Review of a minibinder against a YhcH/YjgK/YiaL family protein

An aspartate in one of the target's loops gives this site its signature, a hydrogen bond made directly from backbone to backbone with the binder. The target is a YhcH/YjgK/YiaL family protein from Oscillospiraceae, and the binder is a helical design of 68 residues. All structures and binding outcomes here are computed rather than measured.

Target sequence: MIVTTIDKLDFYSEVPYARDIMSFIENFKKTDMAPGRYDIHGDDLFAAVSRYDTEPREQRKFESHRKYIDLQIVLDGSEEMDWAPIDLLNMTDNGFERGDDIAFYEGTELSTVILGGDQCAVLFPEDGHRPNVMHKNINNVLKIVFKIKNNE

Starting binder: NELKNLSPAQRAFLERALDDPDFRRILQRLGPKGGRGYLAQRAASAPLAKMTLKQINAMVAEGERRLQ

This is the structural model for those sequences.
């Protein structure tokens, strides 16, 4: 997992398309874009924009992805995202066998990140993450999840 | 119409979405805008379904009808 700020994204060679992602965020802030999917480079890079309320931690599940790297940023509000390597978690639902790019897990976090402001998190296939957790109070959150195709 | 000719993967995605209590809650509280955002995020994790934006919009409309 990489935890950094938006203006530092192009410091990391592990993050492809960093400049395209930075440009999308800048334009998104200017144009008040609606929730939905936005293709930046077809299936190689797209953004999923969503607005939702955070939930108590006990209602959220750990998840992981194999085909896409996540870059998550909260543009309005704040949330907690729990993290643990997937080899320390117990898989409870293997969506990969159904052709989905998600599996779900149970377990205990090793760390928690607060997403909000200029902070962003990059999540690789080994990174188990439990997002949408309330921070202090239930928040209405505007989040972008960039999906970066993993060429492995 | 957009939901008429779904592939098996797209139909499985639709059925999971319509049974999802989080999708129902988001539709009730945030309306179709929130529903589109939620399903876009879920569709990002179902790349074999290859859901189009028009299909996501139709699924939101179907979800709204089922709330009534």
């Amino acid at each position: 997992m990489i935890v950094t700020t938006i203006d530092k994204l192009d410091f990391y060679s592990e993050v492809p398309y960093a400049r395209d992602i930075m440009s999308f965020i800048e334009n998104f802030k200017k144009t008040d874009m609606a929730p939905g999917r936005y293709d930046i480079h077809g299936d190689d890079l797209f953004a999923a924009v969503s607005r939702y309320d955070t939930e108590p931690r006990e209602q959220r599940k750990f998840e992981s992805h194999r085909k896409y790297i996540d870059l998550q940023i909260v543009l309005d509000g704040s949330e907690e995202m729990d993290w643990a390597p997937i080899d320390l978690l117990n898989m409870t639902d293997n969506g990969f066998e159904r052709g989905d790019d998600i599996a779900f897990y149970e377990g205990t976090e090793l760390s928690t990140v607060i997403l909000g402001g200029d902070q962003c998190a990059v999540l690789f296939p080994e990174d188990g993450h439990r997002p949408n957790v309330m921070h202090k109070n239930i928040n209405n959150v505007l989040k972008i999840v960039f999906k970066i195709k993993n060429n492995e | 119409n957009e939901l008429k000719n779904l592939s098996p993967a797209q139909r499985a995605f639709l059925e999971r979405a319509l049974d999802d209590p989080d999708f129902r809650r988001i539709l009730q509280r945030l309306g179709p805008k929130g529903g589109r955002g939620y399903l876009a995020q879920r569709a990002a994790s179902a790349p074999l379904a290859k859901m189009t934006l028009k299909q996501i919009n139709a699924m939101v409309a179907e979800g709204e009808r089922r709330l009534q």

That aspartate is target Asp101, and its starting partner is binder Ser45. Each mutant is compared with the parent, meaning the best design up to that point.

1. G37N replaces a glycine in binder helix 3 that only grazes target Ser50. The prediction flags a possible loss of affinity, and Gly37 stays. The mutant cannot be placed reliably on the target, so its contacts are unknown. The helix may lie too close to the target strand here to admit an asparagine.

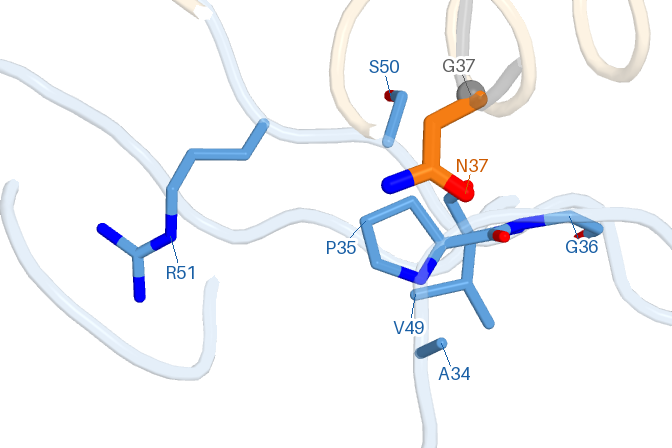
G37N laid onto the parent's pose near target Pro35, Gly36 and Ser50, with the old residue gray, the new one orange and target residues blue. Throughout, dashed lines are the polar contacts of just the one model drawn; some don't hold up in repeat predictions, and the text doesn't count them.

2. S45N alters the end of helix 3, where binder Ser45 makes the backbone bond to target Asp101 and rests against target Ile102. The mutation is predicted to be roughly affinity-neutral and is not carried forward. Asn45 keeps both contacts and adds hydrogen bonds to target His65 and Lys147. These may only repay the cost of taking polar groups out of water.

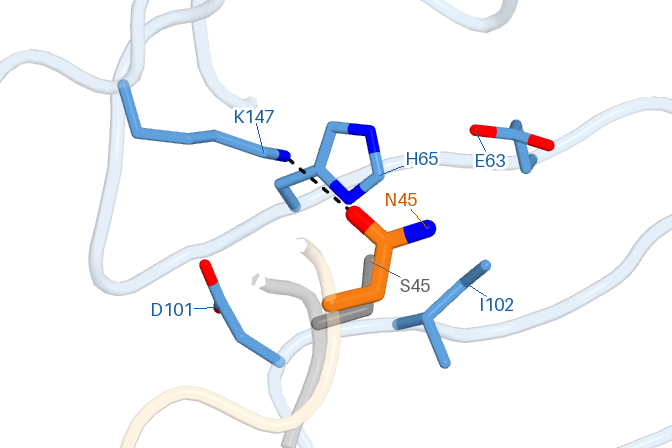
S45N among target His65, Asp101, Ile102 and Lys147.

3. S45Y puts an aromatic ring in place of the same serine, beside target Asp101 and Ile102. This mutant is expected to bind more loosely, and the parent stands. No dependable pose emerges; a plausible reading is that a space able to hold asparagine is too small for tyrosine.

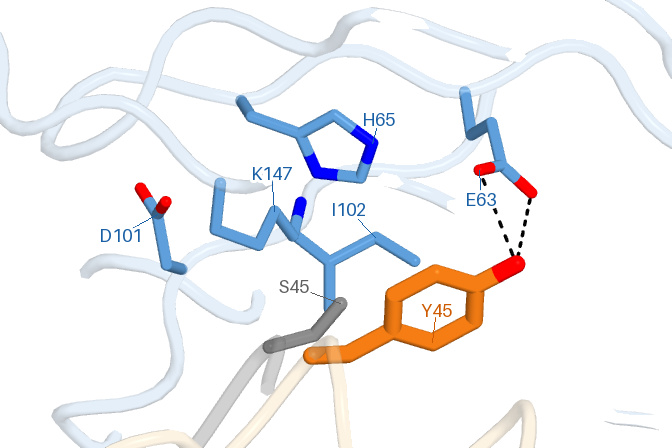
S45Y with target Glu63, His65, Ile102 and Lys147.

4. A44L enlarges a helix 3 alanine that lightly touches target Phe46 and Lys147. The computed change in binding is a decrease, so Ala44 remains. The modelled complex is too uncertain to show new contacts, but leucine may hold the helix away from the target's strands.

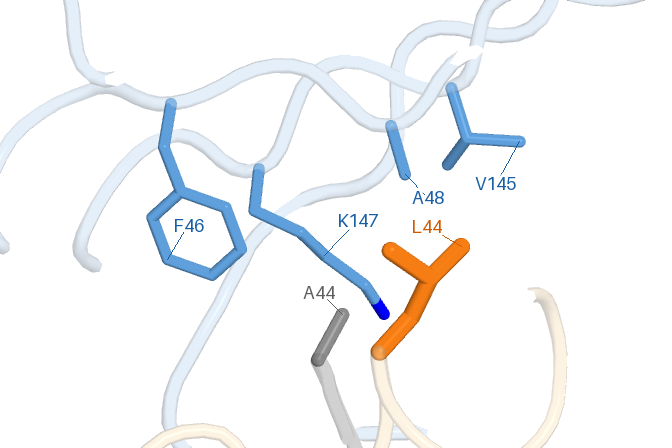
A44L facing target Phe46, Ala48, Val145 and Lys147.

5. A46L changes the binder loop just after helix 3, where alanine brushes target Asp100. In the prediction it seems to hurt binding badly, and it is dropped. The mutant has no trustworthy pose. A bulky nonpolar group could both crowd the acidic target loop and deprive it of water.

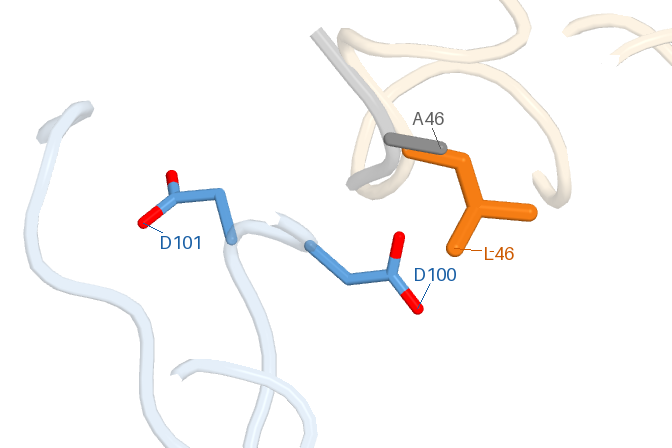
A46L beside target Asp100 and Asp101.

6. R16L and I26K come together. Binder Arg16, in helix 1, forms a salt bridge with target Asp100 while lying near the like charge of target Arg98; binder Ile26, in helix 2, has no lasting target contact. Against the parent, the mutant ranks far lower for predicted binding, and neither mutation is kept. Its placement is unresolved. Leucine cannot make the salt bridge, and lysine might disturb the binder's own packing, but the effects cannot be separated.

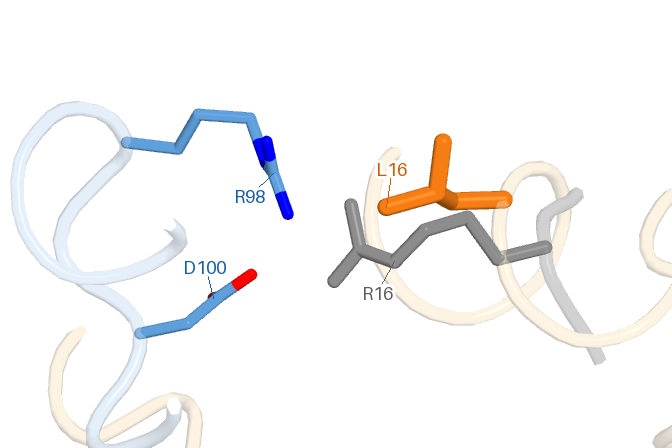
R16L near target Arg98 and Asp100.

7. G34T and S45D change opposite ends of helix 3. Binder Gly34 makes no consistent contact, while Ser45 meets target Asp101 and Ile102. The prediction flags a possible large gain in affinity, and this mutant becomes the parent. Thr34 lies against target Tyr52 and hydrogen-bonds to the backbone of target Asp53. Asp45 retains the serine's contacts and adds a salt bridge to target Lys147, despite nearby target Glu63. Binder Leu30 also settles against target Glu55. Securing both ends of the helix may explain the gain, though this comparison credits neither mutation alone.

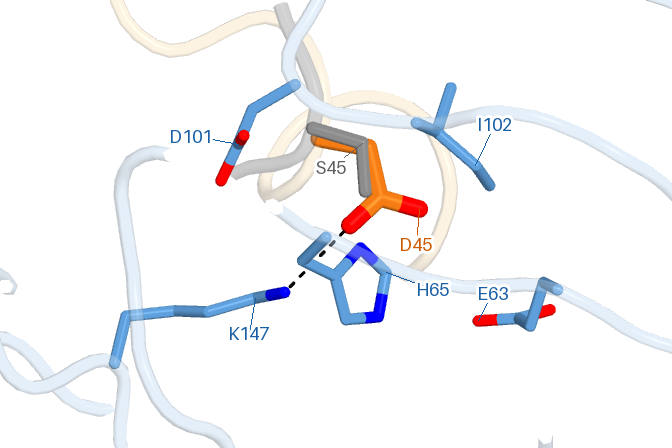
S45D surrounded by target Glu63, His65, Asp101, Ile102 and Lys147.

8. D45N removes the charge that pairs binder Asp45 with target Lys147 while nearly preserving its shape. The mutation is computed to be affinity-reducing, and Asp45 stays. Asn45 hydrogen-bonds to target His65 and Lys147 and still meets Asp101 and Ile102, but the salt bridge is gone. Binder Arg42 also loses its salt bridge to target Glu63, its contact with Phe104 and its proximity to Arg60. Since asparagine roughly matches serine in mutant 2, the negative charge is probably what sets aspartate apart.

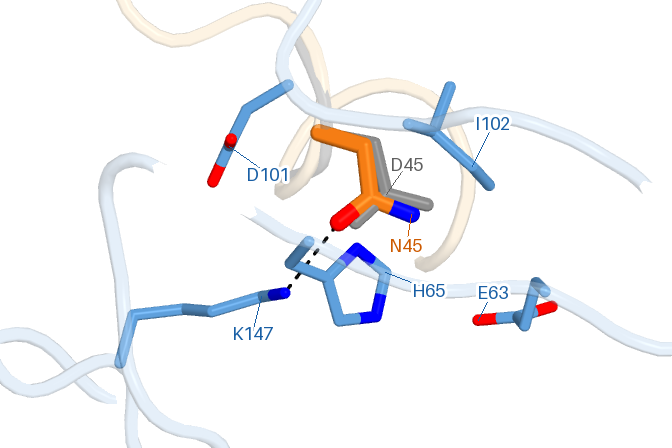
D45N with target Glu63, His65 and Lys147.

9. K50Y replaces a binder loop lysine that forms a salt bridge with target Asp43. The mutant is predicted to bind much more loosely and is set aside. It yields no reliable pose, but tyrosine cannot supply the positive charge, which suggests that the ion pair matters.

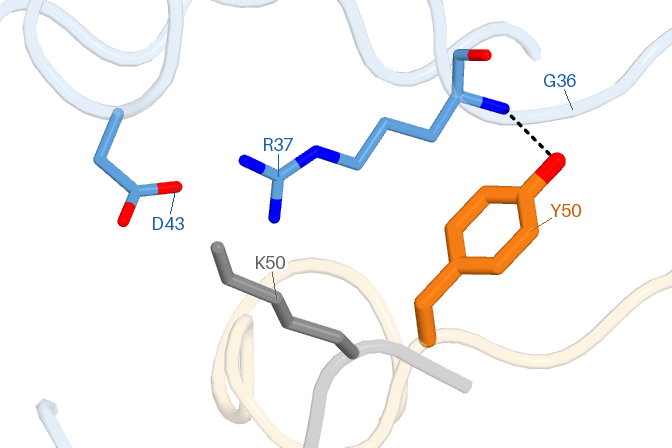
K50Y near target Gly36, Arg37 and Asp43.

10. R25K exchanges one basic residue for another in helix 2. Binder Arg25 pairs with target Glu55 and lies along target Gln59, hydrogen-bonding to its side chain and backbone. Computed binding shows a large decrease, so arginine is retained. Lys25 holds no stable contact, binder Thr34 lets go of target Tyr52 and Asp53, and binder Ala44 comes off target Lys147. Charge alone appears insufficient: arginine's reach and its flat array of hydrogen-bond donors may help seat the whole binder.

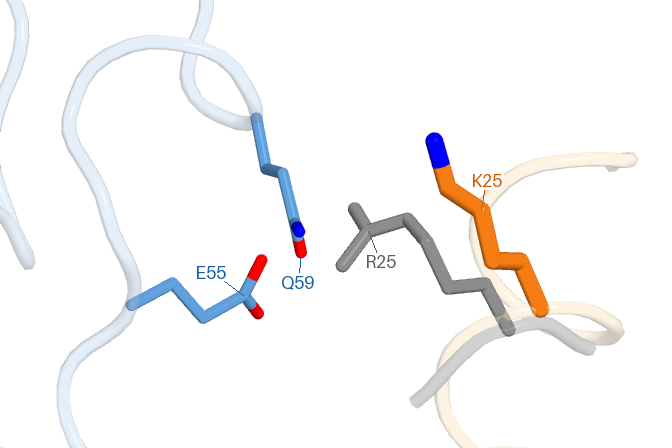
R25K beside target Glu55 and Gln59.

11. A46K places a positive charge on the binder loop, where alanine just reaches target Asp100. As modelled, it seems to hurt binding severely, and the parent is unchanged. Lys46 does form a salt bridge with Asp100, but binder Arg16 loses its own bridge to that residue. The new pair probably displaces a more useful one.

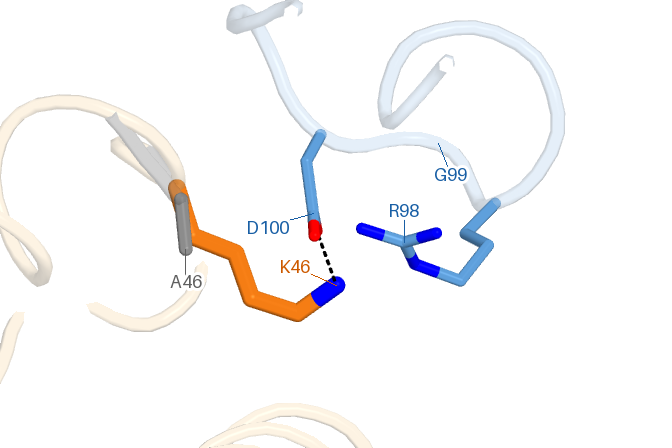
A46K next to target Arg98, Gly99 and Asp100.

12. A44W and A46Y substitute aromatics for binder Ala44, which sits against target Lys147, and binder Ala46, which skims target Asp100. Compared with the parent, the mutant ranks far lower in predicted binding, and both alanines stay. No convincing pose is found. Crowding would fit the leucine results at both positions, although the share of each mutation is unknown.

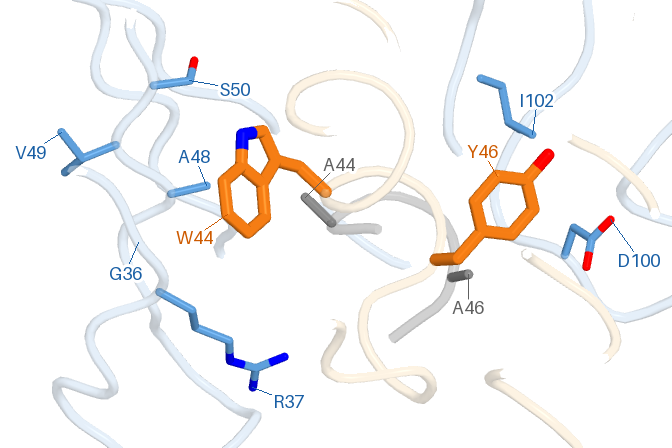
A44W and A46Y with target Arg37, Ala48, Ser50, Asp100 and Ile102.

13. D45M gives a long nonpolar side chain to the binder position that contacts target Asp101, Ile102 and Lys147. The prediction flags a possible large loss of affinity, and the mutation is not kept. Its contacts cannot be read with confidence. Methionine forfeits the salt bridge and, like tyrosine, may be too large for this mostly polar spot.

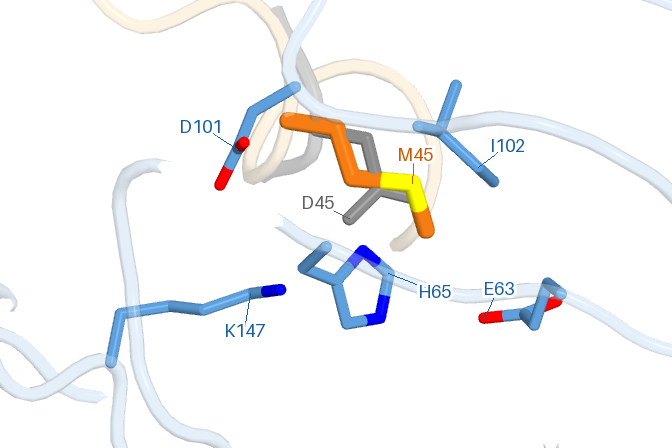
D45M among target Glu63, His65, Ile102 and Lys147.

14. R36Q neutralizes a helix 3 arginine that has no persistent contact with the target. The mutation is predicted to be affinity-enhancing and passes into the parent. Gln36 makes only glancing contact with target Pro35, so the contacts do not explain the gain.

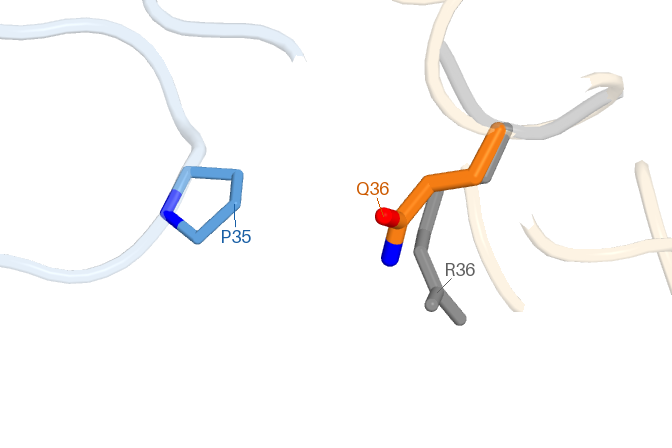
R36Q beside target Pro35.

15. A40I enlarges a helix 3 alanine that scarcely reaches target Ala48, Val49 and Ser50. The mutant is expected to bind more tightly and becomes the parent. Ile40 nestles against target Pro35, Gly36, Ala48 and Ser50. Binder Gln41 gains a hydrogen bond to target Ser50, and binder Ala44 closes onto target Phe46. The branched side chain likely fills a shallow space left by these small target residues.

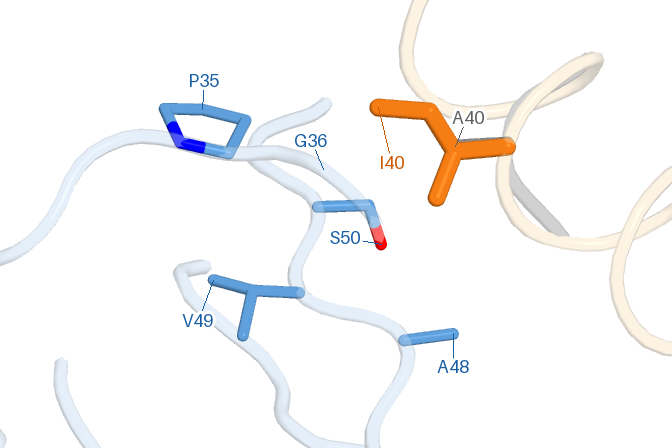
A40I facing target Pro35, Gly36, Ala48, Val49 and Ser50.

16. R16M and I40L are made together. Binder Arg16 leans on target Arg98 and pairs with Asp100, while binder Ile40 covers target Pro35, Gly36, Ala48 and Ser50. The computed change in binding is a large decrease, and neither mutation is carried forward. Met16 keeps no regular contact, and Leu40 retains only target Ser50. Hydrogen bonds from binder Arg25 to target Gln59 and from binder Thr34 to target Asp53 also disappear. The missing salt bridge, the poorer fit of leucine or both could be responsible.

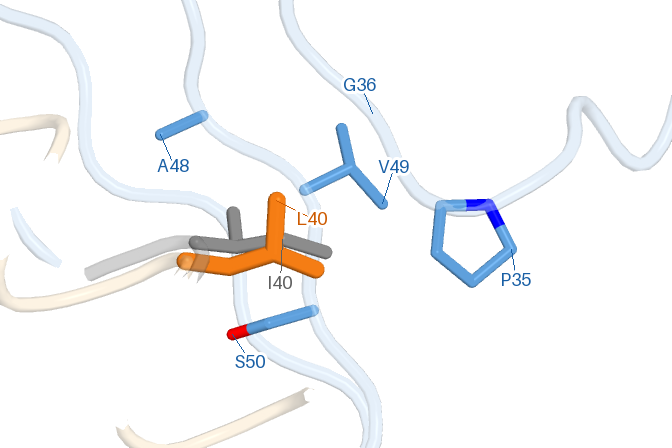
I40L with target Pro35, Gly36, Ala48 and Ser50.

The best design overall is mutant 15, which carries G34T, R36Q, A40I and S45D. It ranks far above the start for predicted binding, and its interface is modelled with confidence.

Final binder: NELKNLSPAQRAFLERALDDPDFRRILQRLGPKTGQGYLIQRAADAPLAKMTLKQINAMVAEGERRLQ

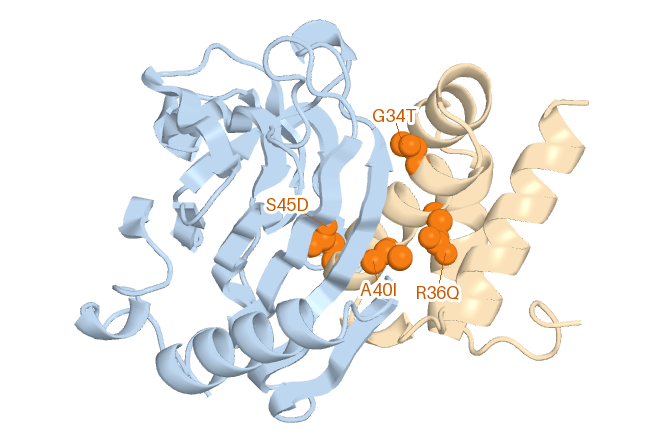
The whole final complex, with the target pale blue, the binder pale orange and side chains that differ from the start as orange spheres.

The predictions favor a binder whose helix 3 carries the center of the interface. Position 45 does best with a short, acidic side chain, which pairs with target Lys147 and hydrogen-bonds to His65 while the backbone meets Asp101. Isoleucine at binder position 40 suits the patch around target Pro35 and Ala48. Binder Thr34 engages target Tyr52 and Asp53, though it is never tested alone, and glutamine is preferred to arginine at position 36 for unclear reasons.

Around that helix, the predictions favor basic binder residues facing target acids: Arg25 with Glu55, Lys50 with Asp43, and Arg16 with Asp100, the last tested only in double mutants. Binder Arg42 and Asp22 also form salt bridges, with target Glu63 and Lys61 respectively, but neither is varied.

Binder Gly37, Ala44 and Ala46 are best left small, since every larger replacement tried lowers predicted binding. The other things to avoid are bulk at position 45, lysine in place of Arg25, and a new charge that competes for a target residue already paired.